Researcher: The target is a DUF4411 family protein from the Terrabacteria group.

Target sequence: MSKKYVIDACALINASKNYNMTKKAFSHIWQAFNELVENGQLISSSEIFEELKDDDIVKWAKEHKDAFLPLSKEVQLKTTEILQQFPQIIKIQTKGSSNGDPFLIATAILEDGIIVTDEGNKNNGIPMVCESLGVEYMKLNDMLDEVLE

Starting binder sequence: QDEEEEEEERELRREYRREIRELVRGAKENPGSPKFKEASERFVEVAGRIRARREEDEEEEDERRRRRQ

The predicted pose of the binder on its target:
Amino acid sequence: MSKKYVIDACALINASKNYNMTKKAFSHIWQAFNELVENGQLISSSEIFEELKDDDIVKWAKEHKDAFLPLSKEVQLKTTEILQQFPQIIKIQTKGSSNGDPFLIATAILEDGIIVTDEGNKNNGIPMVCESLGVEYMKLNDMLDEVLE
Amino acid sequence: QDEEEEEEERELRREYRREIRELVRGAKENPGSPKFKEASERFVEVAGRIRARREEDEEEEDERRRRRQ
């Protein structure tokens, strides 16, 4: 029926950097984000919540905490399958690294959602796994083109 | 009891860091091995336990804030 967007940490961070939410010029973008969250059309994973570091996006995420879905048993089982099929998605991490990607993909599969990510297609990451699994994905600005007037 | 919960949280975080290090090593060395399979299962389980505890803690903290206001 309606599309469900499943957004990763890099896309959220890019949104907050490129469209400063304290500026009137970008308020319509953040109104669209808020409406998508309120309608259940923009979600993520609680693991992605933990990757957010910038003060503005962390504040926004706390105000919309219900959009960051818990790691249900079904999500955990699917995540384990993804890790075993695509071990390359796990990368070396030193501080607050992106180990949330397999949880996000699992969430998107179980929610029949479209992943929103700004990762490049050249990486052994989200786009590569989505291509292999038939999971739909798009860039942040492509999502905005769909939801803004 | 709050001290016991804080120590359990610290232990879970240490376990999480250990499991992610093991998982990264296994992915580089033997990604198809039974050892890597076991590591992925442990990592996912620990992550689930940490998130479940954090959700409980945040609910308690939000309730405390409301009572102070």

Modeller: Every structure and binding outcome discussed here is a computational prediction rather than a measurement.

Researcher: What happens with E45D and R51Y in the binder?

Modeller: Predicted affinity falls sharply, so the starting design remains the current lead. In its second helix, R51 forms a salt bridge with target E47 and lies against S46, E50 and L71, while E45 only grazes target Q76. The variant cannot be placed on the target with confidence. Losing the salt bridge may contribute, but the two replacements are not separated.

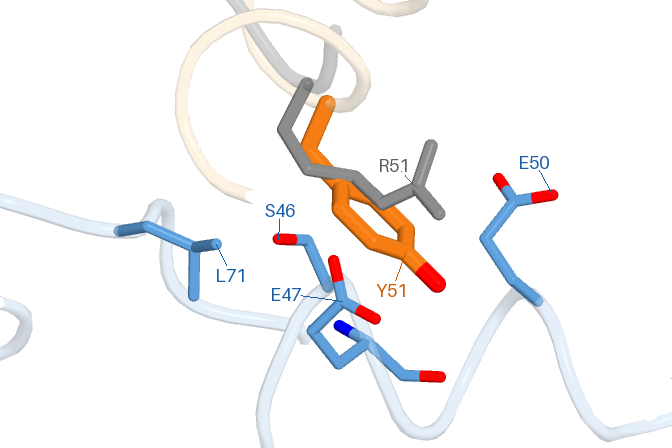
R51Y is laid onto the earlier design's pose near target S46, E47, E50 and L71, with the old side chain gray, the new one orange and target residues blue. Dashes in these pictures mark polar contacts in a single prediction; the description keeps to bonds found in a majority of the models.

Researcher: How does K28R with V44S fare?

Modeller: The pair is predicted to be strongly deleterious and is dropped. Binder V44 nestles against target Q76, T79 and F103, whereas K28 hardly reaches target I92. No reliable binding arrangement emerges. Putting a small, polar serine beside the target's aromatic ring is the likelier cause, though that is an inference.

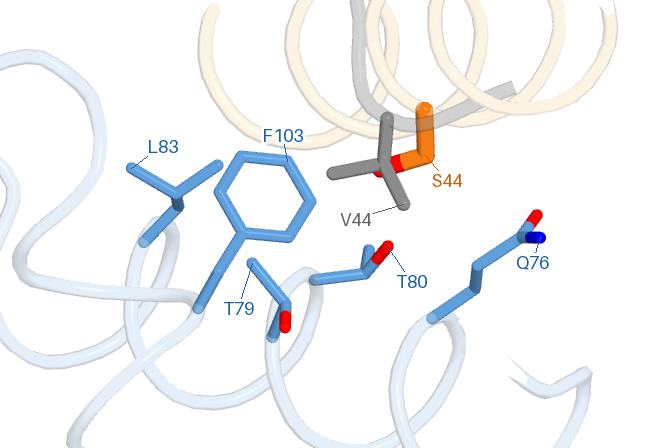
V44S is laid onto the earlier design's pose beside target Q76, T79, T80, L83 and F103.

Researcher: What about Y16H and S40D?

Modeller: Predicted affinity falls steeply, and neither is kept. In the current lead, Y16 hydrogen-bonds to target N99, and S40 touches target L83 while hydrogen-bonding to Q84. The variant's position is uncertain. Histidine may be too short to reach its partner, or aspartate's charge may sit poorly beside a leucine.

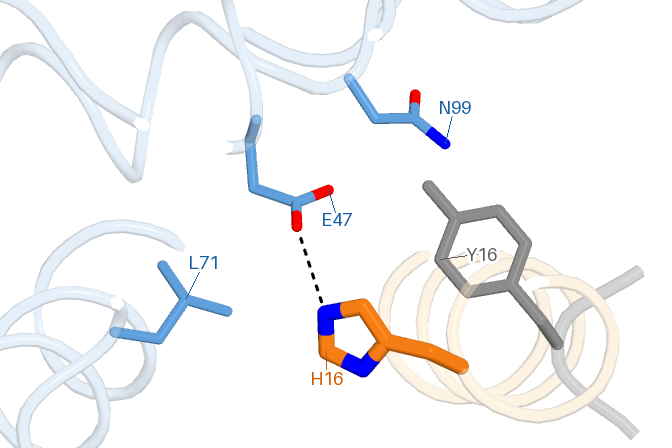
Y16H is shown with target E47, L71 and N99.

Researcher: And R51M by itself?

Modeller: It is predicted to be deleterious, so arginine stays. Methionine is also long and flexible, but it cannot form the salt bridge to target E47, and the complex is no longer modelled reliably. This suggests that the acidic patch at target E47 and E50 prefers a polar partner.

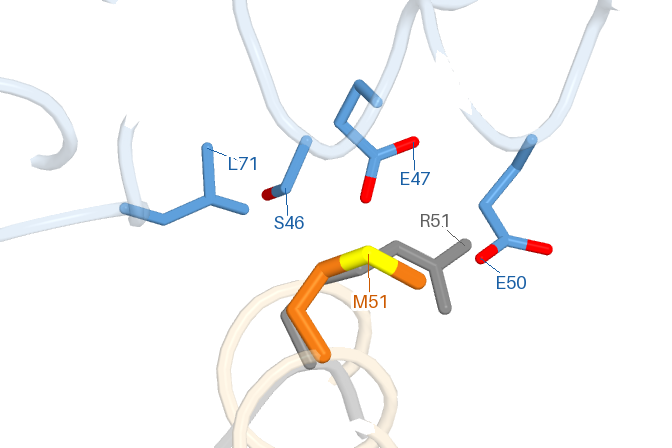
R51M is overlaid on the earlier design's pose among target S46, E47, E50 and L71.

Researcher: What does A27L do in the first helix?

Modeller: Predicted affinity is essentially unchanged, and the replacement is not adopted. Leucine rests on target P87 just as alanine does. Binder K37 gains a backbone hydrogen bond to target Q84, but binder L23 loses target L83 and binder V24 loses target I90. These shifts may offset one another.

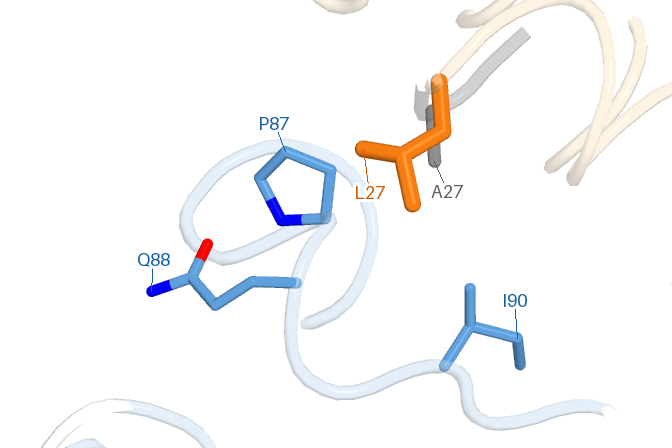
A27L appears beside target P87, Q88 and I90.

Researcher: How about F36M together with A47I?

Modeller: Predicted affinity falls, leaving the current lead in place. Binder F36 normally meets target P87, and binder A47 meets target F103. The variant has no trustworthy placement to inspect. A branched isoleucine could crowd a space suited to alanine, or methionine could be a poor substitute for the flat ring.

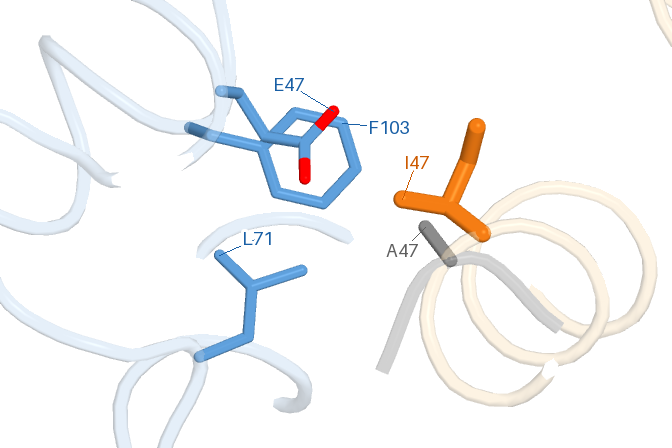
A47I is shown near target E47, L71 and F103.

Researcher: What comes of V44I and E55V?

Modeller: They are predicted to be deleterious and are set aside. Binder E55 only skims target P70, while V44 sits against target Q76, T79 and F103. How the variant docks is unclear. Since both serine and isoleucine accompany losses, position 44 may need valine's size and nonpolar character, although neither replacement is seen alone.

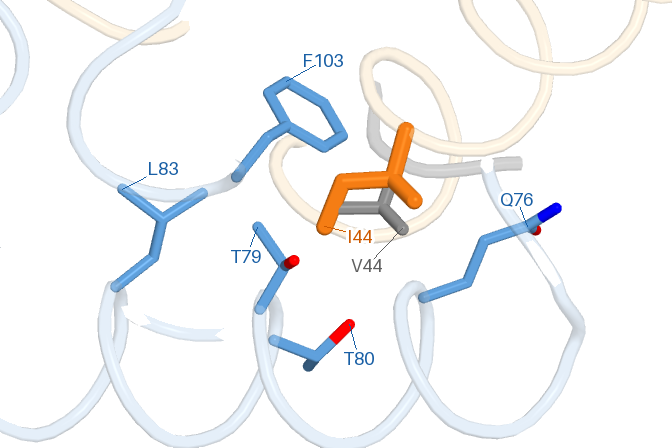
V44I is drawn with target Q76, T79, T80, L83 and F103.

Researcher: What is the effect of R51H?

Modeller: Predicted affinity rises sharply, and this variant becomes the current lead. Histidine keeps the contacts with target S46, E50 and L71, and lies against E47 with a hydrogen bond in place of the salt bridge. Binder K37 also gains a backbone hydrogen bond to target Q84. A compact hydrogen-bonding ring seems to suit this patch better than long arginine, nonpolar methionine or, possibly, bulky tyrosine.

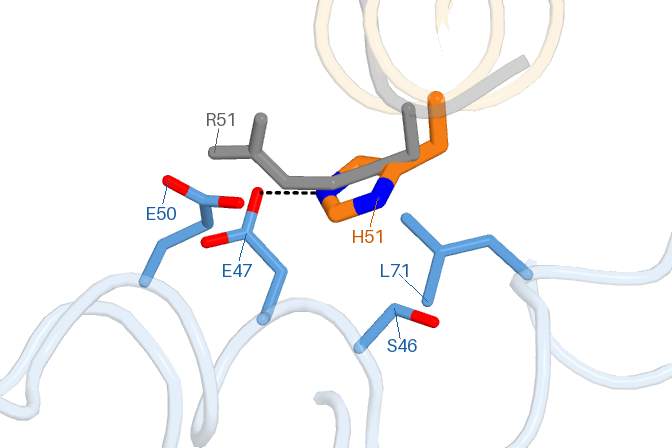
R51H is shown among target S46, E47, E50 and L71.

Researcher: With H51 in place, what does V24P do?

Modeller: It is predicted to be deleterious and is discarded. Valine touches target I90 and K91, but proline reaches only I90, and binder F43 loses its own contact with that isoleucine. Proline lacks the backbone hydrogen needed for helical hydrogen bonding, so it may distort the first helix.

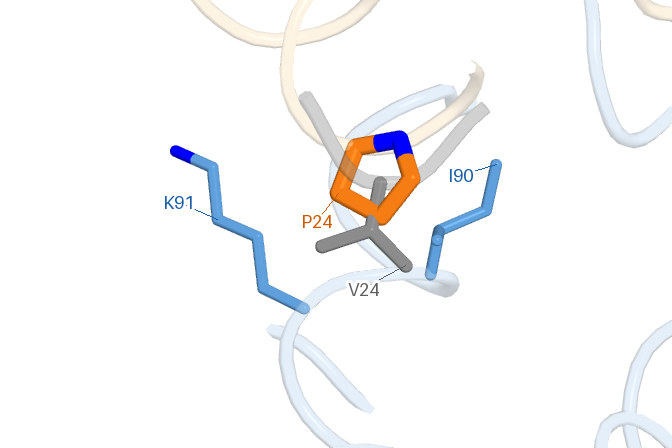
V24P appears next to target I90 and K91.

Researcher: And A27L combined with E41L?

Modeller: Predicted affinity falls a long way, so neither is retained. Binder L27 still meets target P87, and L41 settles against target T80, where glutamate only brushes T80 and Q84. However, binder V24 loses target I90 and K91, and binder F43 also loses I90. A27L alone is neutral in the starting design, which casts suspicion on E41L or the combination, but the background now differs.

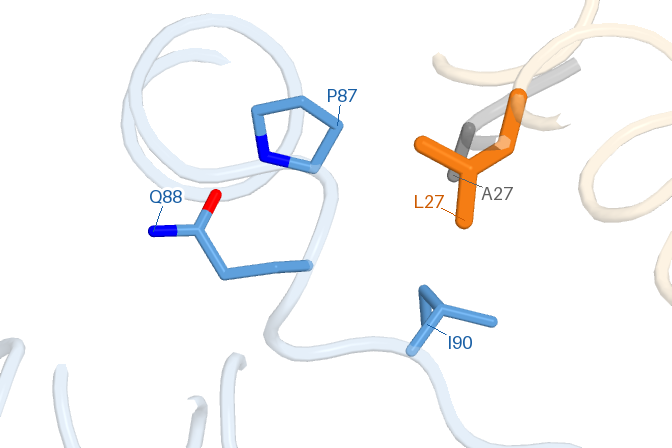
A27L is drawn with target P87, Q88 and I90.

Researcher: How does F43Y compare with the current lead?

Modeller: It is predicted to be neutral, and the current lead stands. Tyrosine keeps target L83 and F103, gives up I90 and adds a hydrogen bond to the backbone of N99. Elsewhere, binder A27 gains target I90, binder F36 gains L83 and I90, and binder V24 loses K91. The contacts rearrange without a clear net benefit.

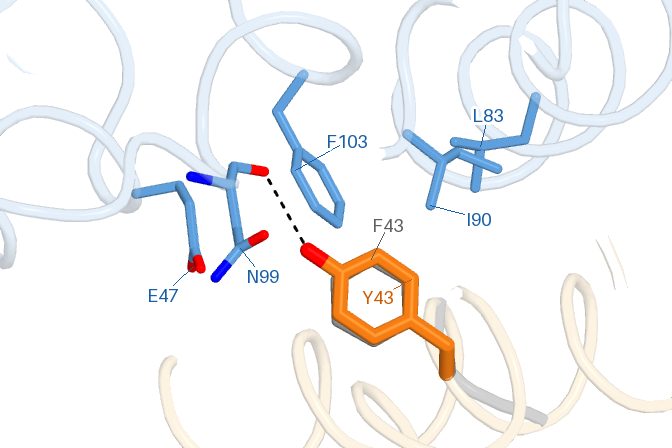
F43Y is shown with target E47, L83, I90, N99 and F103.

Researcher: What if I20L accompanies F43Y?

Modeller: Predicted affinity rises, and both enter the current lead. Binder position 20 shifts from target N99 to I90, giving leucine a nonpolar partner. Y43 holds target L83 and F103, without phenylalanine's I90 contact or the hydrogen bond just described, and binder F36 gains target L83. Because F43Y alone is neutral, the benefit appears to need I20L, either by itself or in concert with tyrosine.

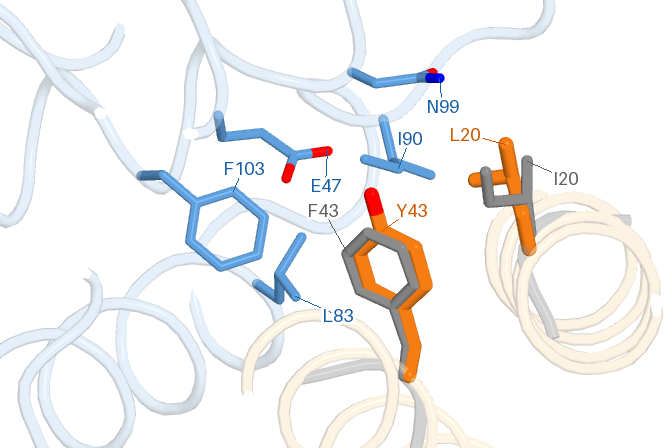
F43Y and I20L are shown near target E47, L83, I90, N99 and F103.

Researcher: What follows from F36L?

Modeller: This replacement is predicted to be deleterious, so phenylalanine remains. Its ring spans target L83 and P87, whereas leucine reaches only P87. Binder P31 also loses target P87, S40 loses its hydrogen bond to target Q84, and V44 loses target T80. The broad ring may help seat this whole stretch of the binder.

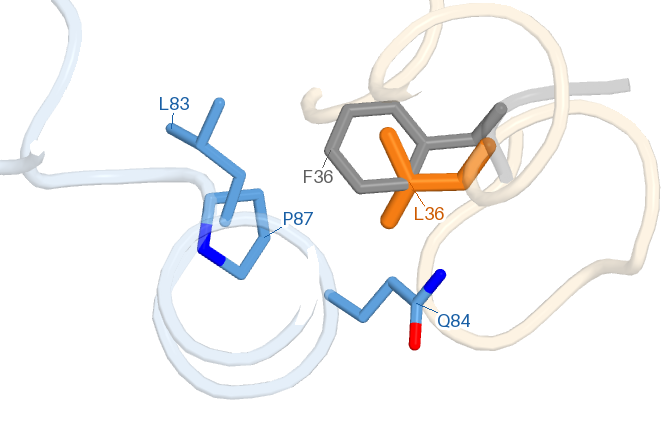
F36L appears beside target L83, Q84 and P87.

Researcher: How do V24D and G26L fare?

Modeller: The pair is predicted to be beneficial and joins the current lead. Aspartate touches target I92 as valine does, and position 26 has no lasting target contact before or after. Binder R21 gains target I92 and F36 gains target Q84 and I90. Meanwhile, binder L20 loses target I90, A27 loses target P87, and H51 loses a hydrogen bond to target S46. Replacing flexible glycine may steady the helix, but the contacts do not reveal which replacement helps.

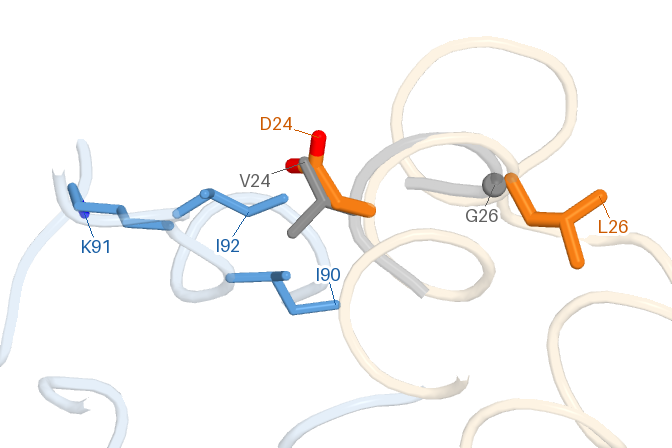
V24D and G26L are drawn with target I90, K91 and I92.

Researcher: What about S40E with G48F?

Modeller: Predicted affinity falls heavily, and both are left out. Binder S40 lies against target L83 and hydrogen-bonds to Q84, while G48 scarcely meets target L71 and Q76. The variant yields no dependable complex. Both replacements add bulk, and this is another loss involving an acid at position 40, so crowding or charge could be responsible.

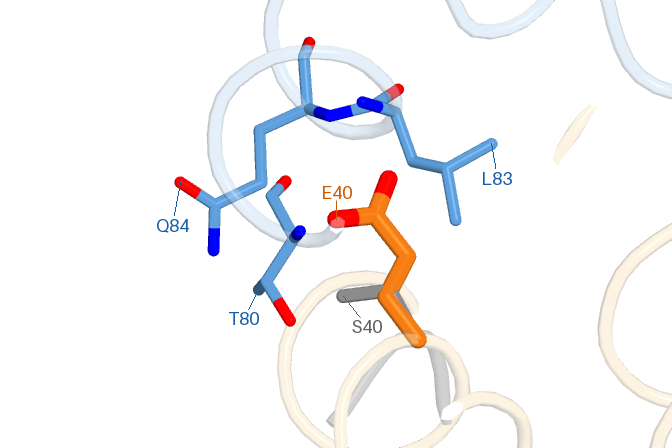
S40E is shown beside target T80, L83 and Q84.

Researcher: What does reversing a charge with E41K do?

Modeller: Predicted affinity holds steady, and the current lead keeps glutamate. Lysine leans on target T80, where glutamate makes only glancing contact with T80 and Q84. Neither target residue is charged, which may explain why the reversal matters so little.

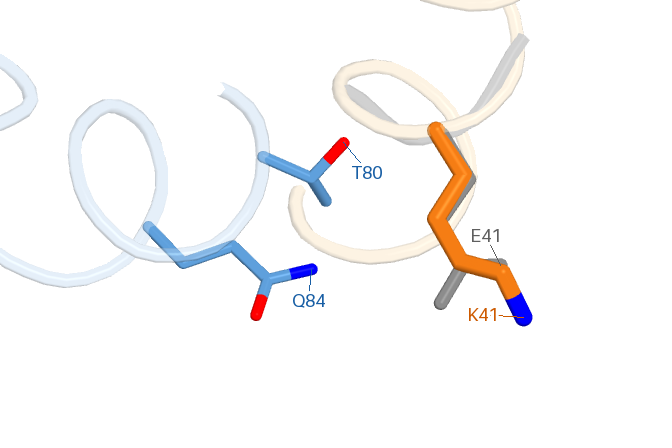
E41K appears with target T80 and Q84.

Researcher: And K37R alongside E55I?

Modeller: The variant is predicted to be neutral and is not carried forward. Arginine preserves lysine's contact and backbone hydrogen bond with target Q84, as suits a conservative replacement, while isoleucine gives up a faint contact with target P70. Binder H51 gains P70 and hydrogen bonds to target S46 and the L71 backbone, but loses E50. Binder Y16 also loses a hydrogen bond to target E47, so the changes may balance.

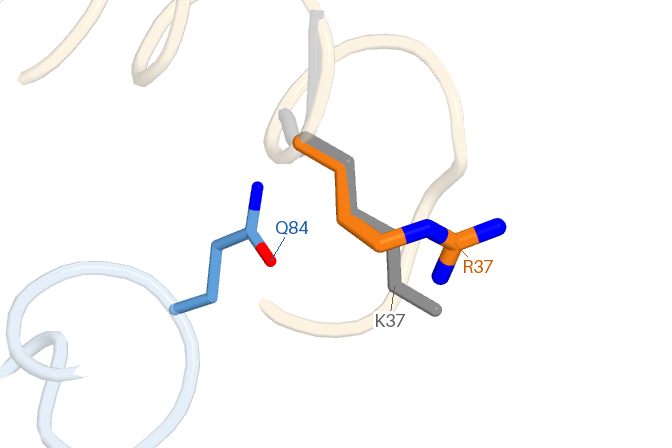
K37R is shown next to target Q84.

Researcher: What is the result of P31G and E60K?

Modeller: Predicted affinity stays about level, so the current lead is unchanged. In the binder's loop, proline rests against target P87, while glycine only brushes Q84 and P87. Position 60 makes no persistent target contact with either side chain. The proline contact therefore looks dispensable here.

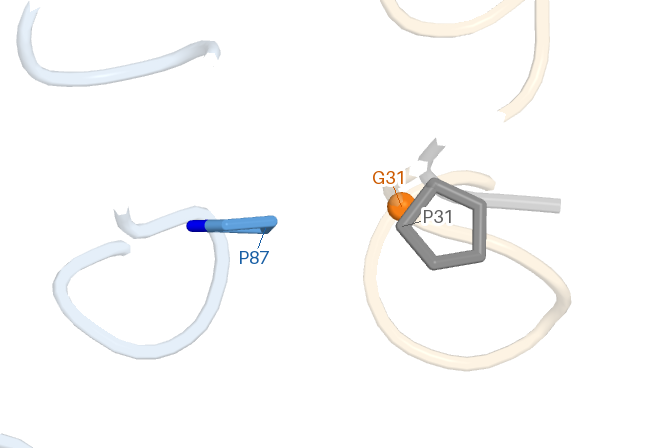
P31G is drawn beside target P87.

Researcher: How about E6L with S40V?

Modeller: These are predicted to be neutral, and neither is adopted. Binder position 6 has no stable target contact either way. Valine loses serine's hydrogen bond to target Q84 but fits against T80, L83 and Q84. Binder Y16 gains target S98 and a hydrogen bond to the N99 backbone, while binder V44 loses target T80. These new contacts may compensate for the missing serine bond.

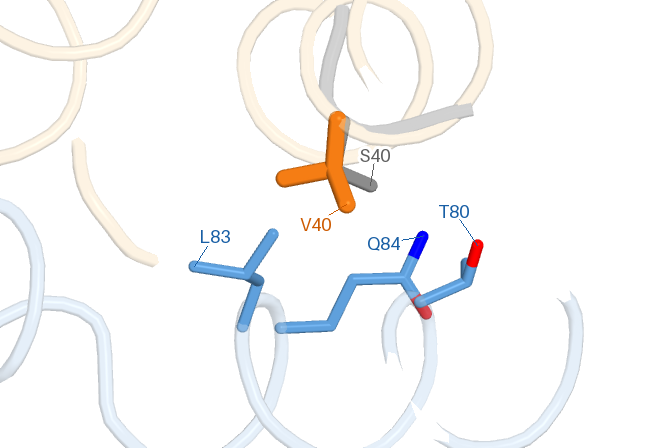
S40V is shown with target T80, L83 and Q84.

Researcher: Which design is best overall?

Modeller: It is the current lead, carrying I20L, V24D, G26L, F43Y and R51H. Its predicted affinity is far above that of the starting design, and its interface is modelled with confidence.

Final binder sequence: QDEEEEEEERELRREYRRELRELDRLAKENPGSPKFKEASERYVEVAGRIHARREEDEEEEDERRRRRQ

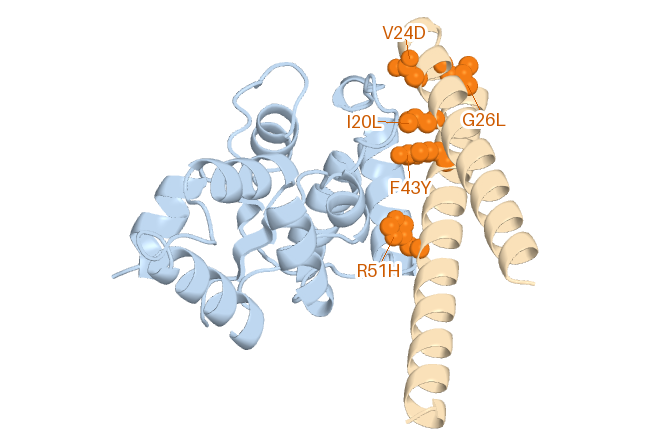
The whole final complex is shown with the target pale blue, the binder pale orange and the side chains that differ from the start as orange spheres.

Researcher: What does this target want from a binder?

Modeller: The predictions favor a largely nonpolar face on the second helix. Aromatic F36 covers target L83, Q84, P87 and I90, a phenylalanine or tyrosine at 43 meets target L83 and F103, and compact V44 and A47 also adjoin F103. From the first helix, L20, R21, L23 and D24 cover the target loop at I90 and I92.

Around target E47 and E50, they favor polar partners, above all histidine at binder position 51. Binder Y16 hydrogen-bonds to target E47, R13 and R54 form salt bridges with target E50, and E58 pairs with target K65, although no variant probes those salt bridges. Binder position 40 suits a small, uncharged residue such as serine or valine.

The predictions argue against proline at 24, leucine at 36 and methionine at 51. With less certainty, because the evidence comes from paired replacements, they also disfavor acids at 40, leucine at 41, serine or isoleucine at 44, added bulk at 47 or 48, and tyrosine at 51.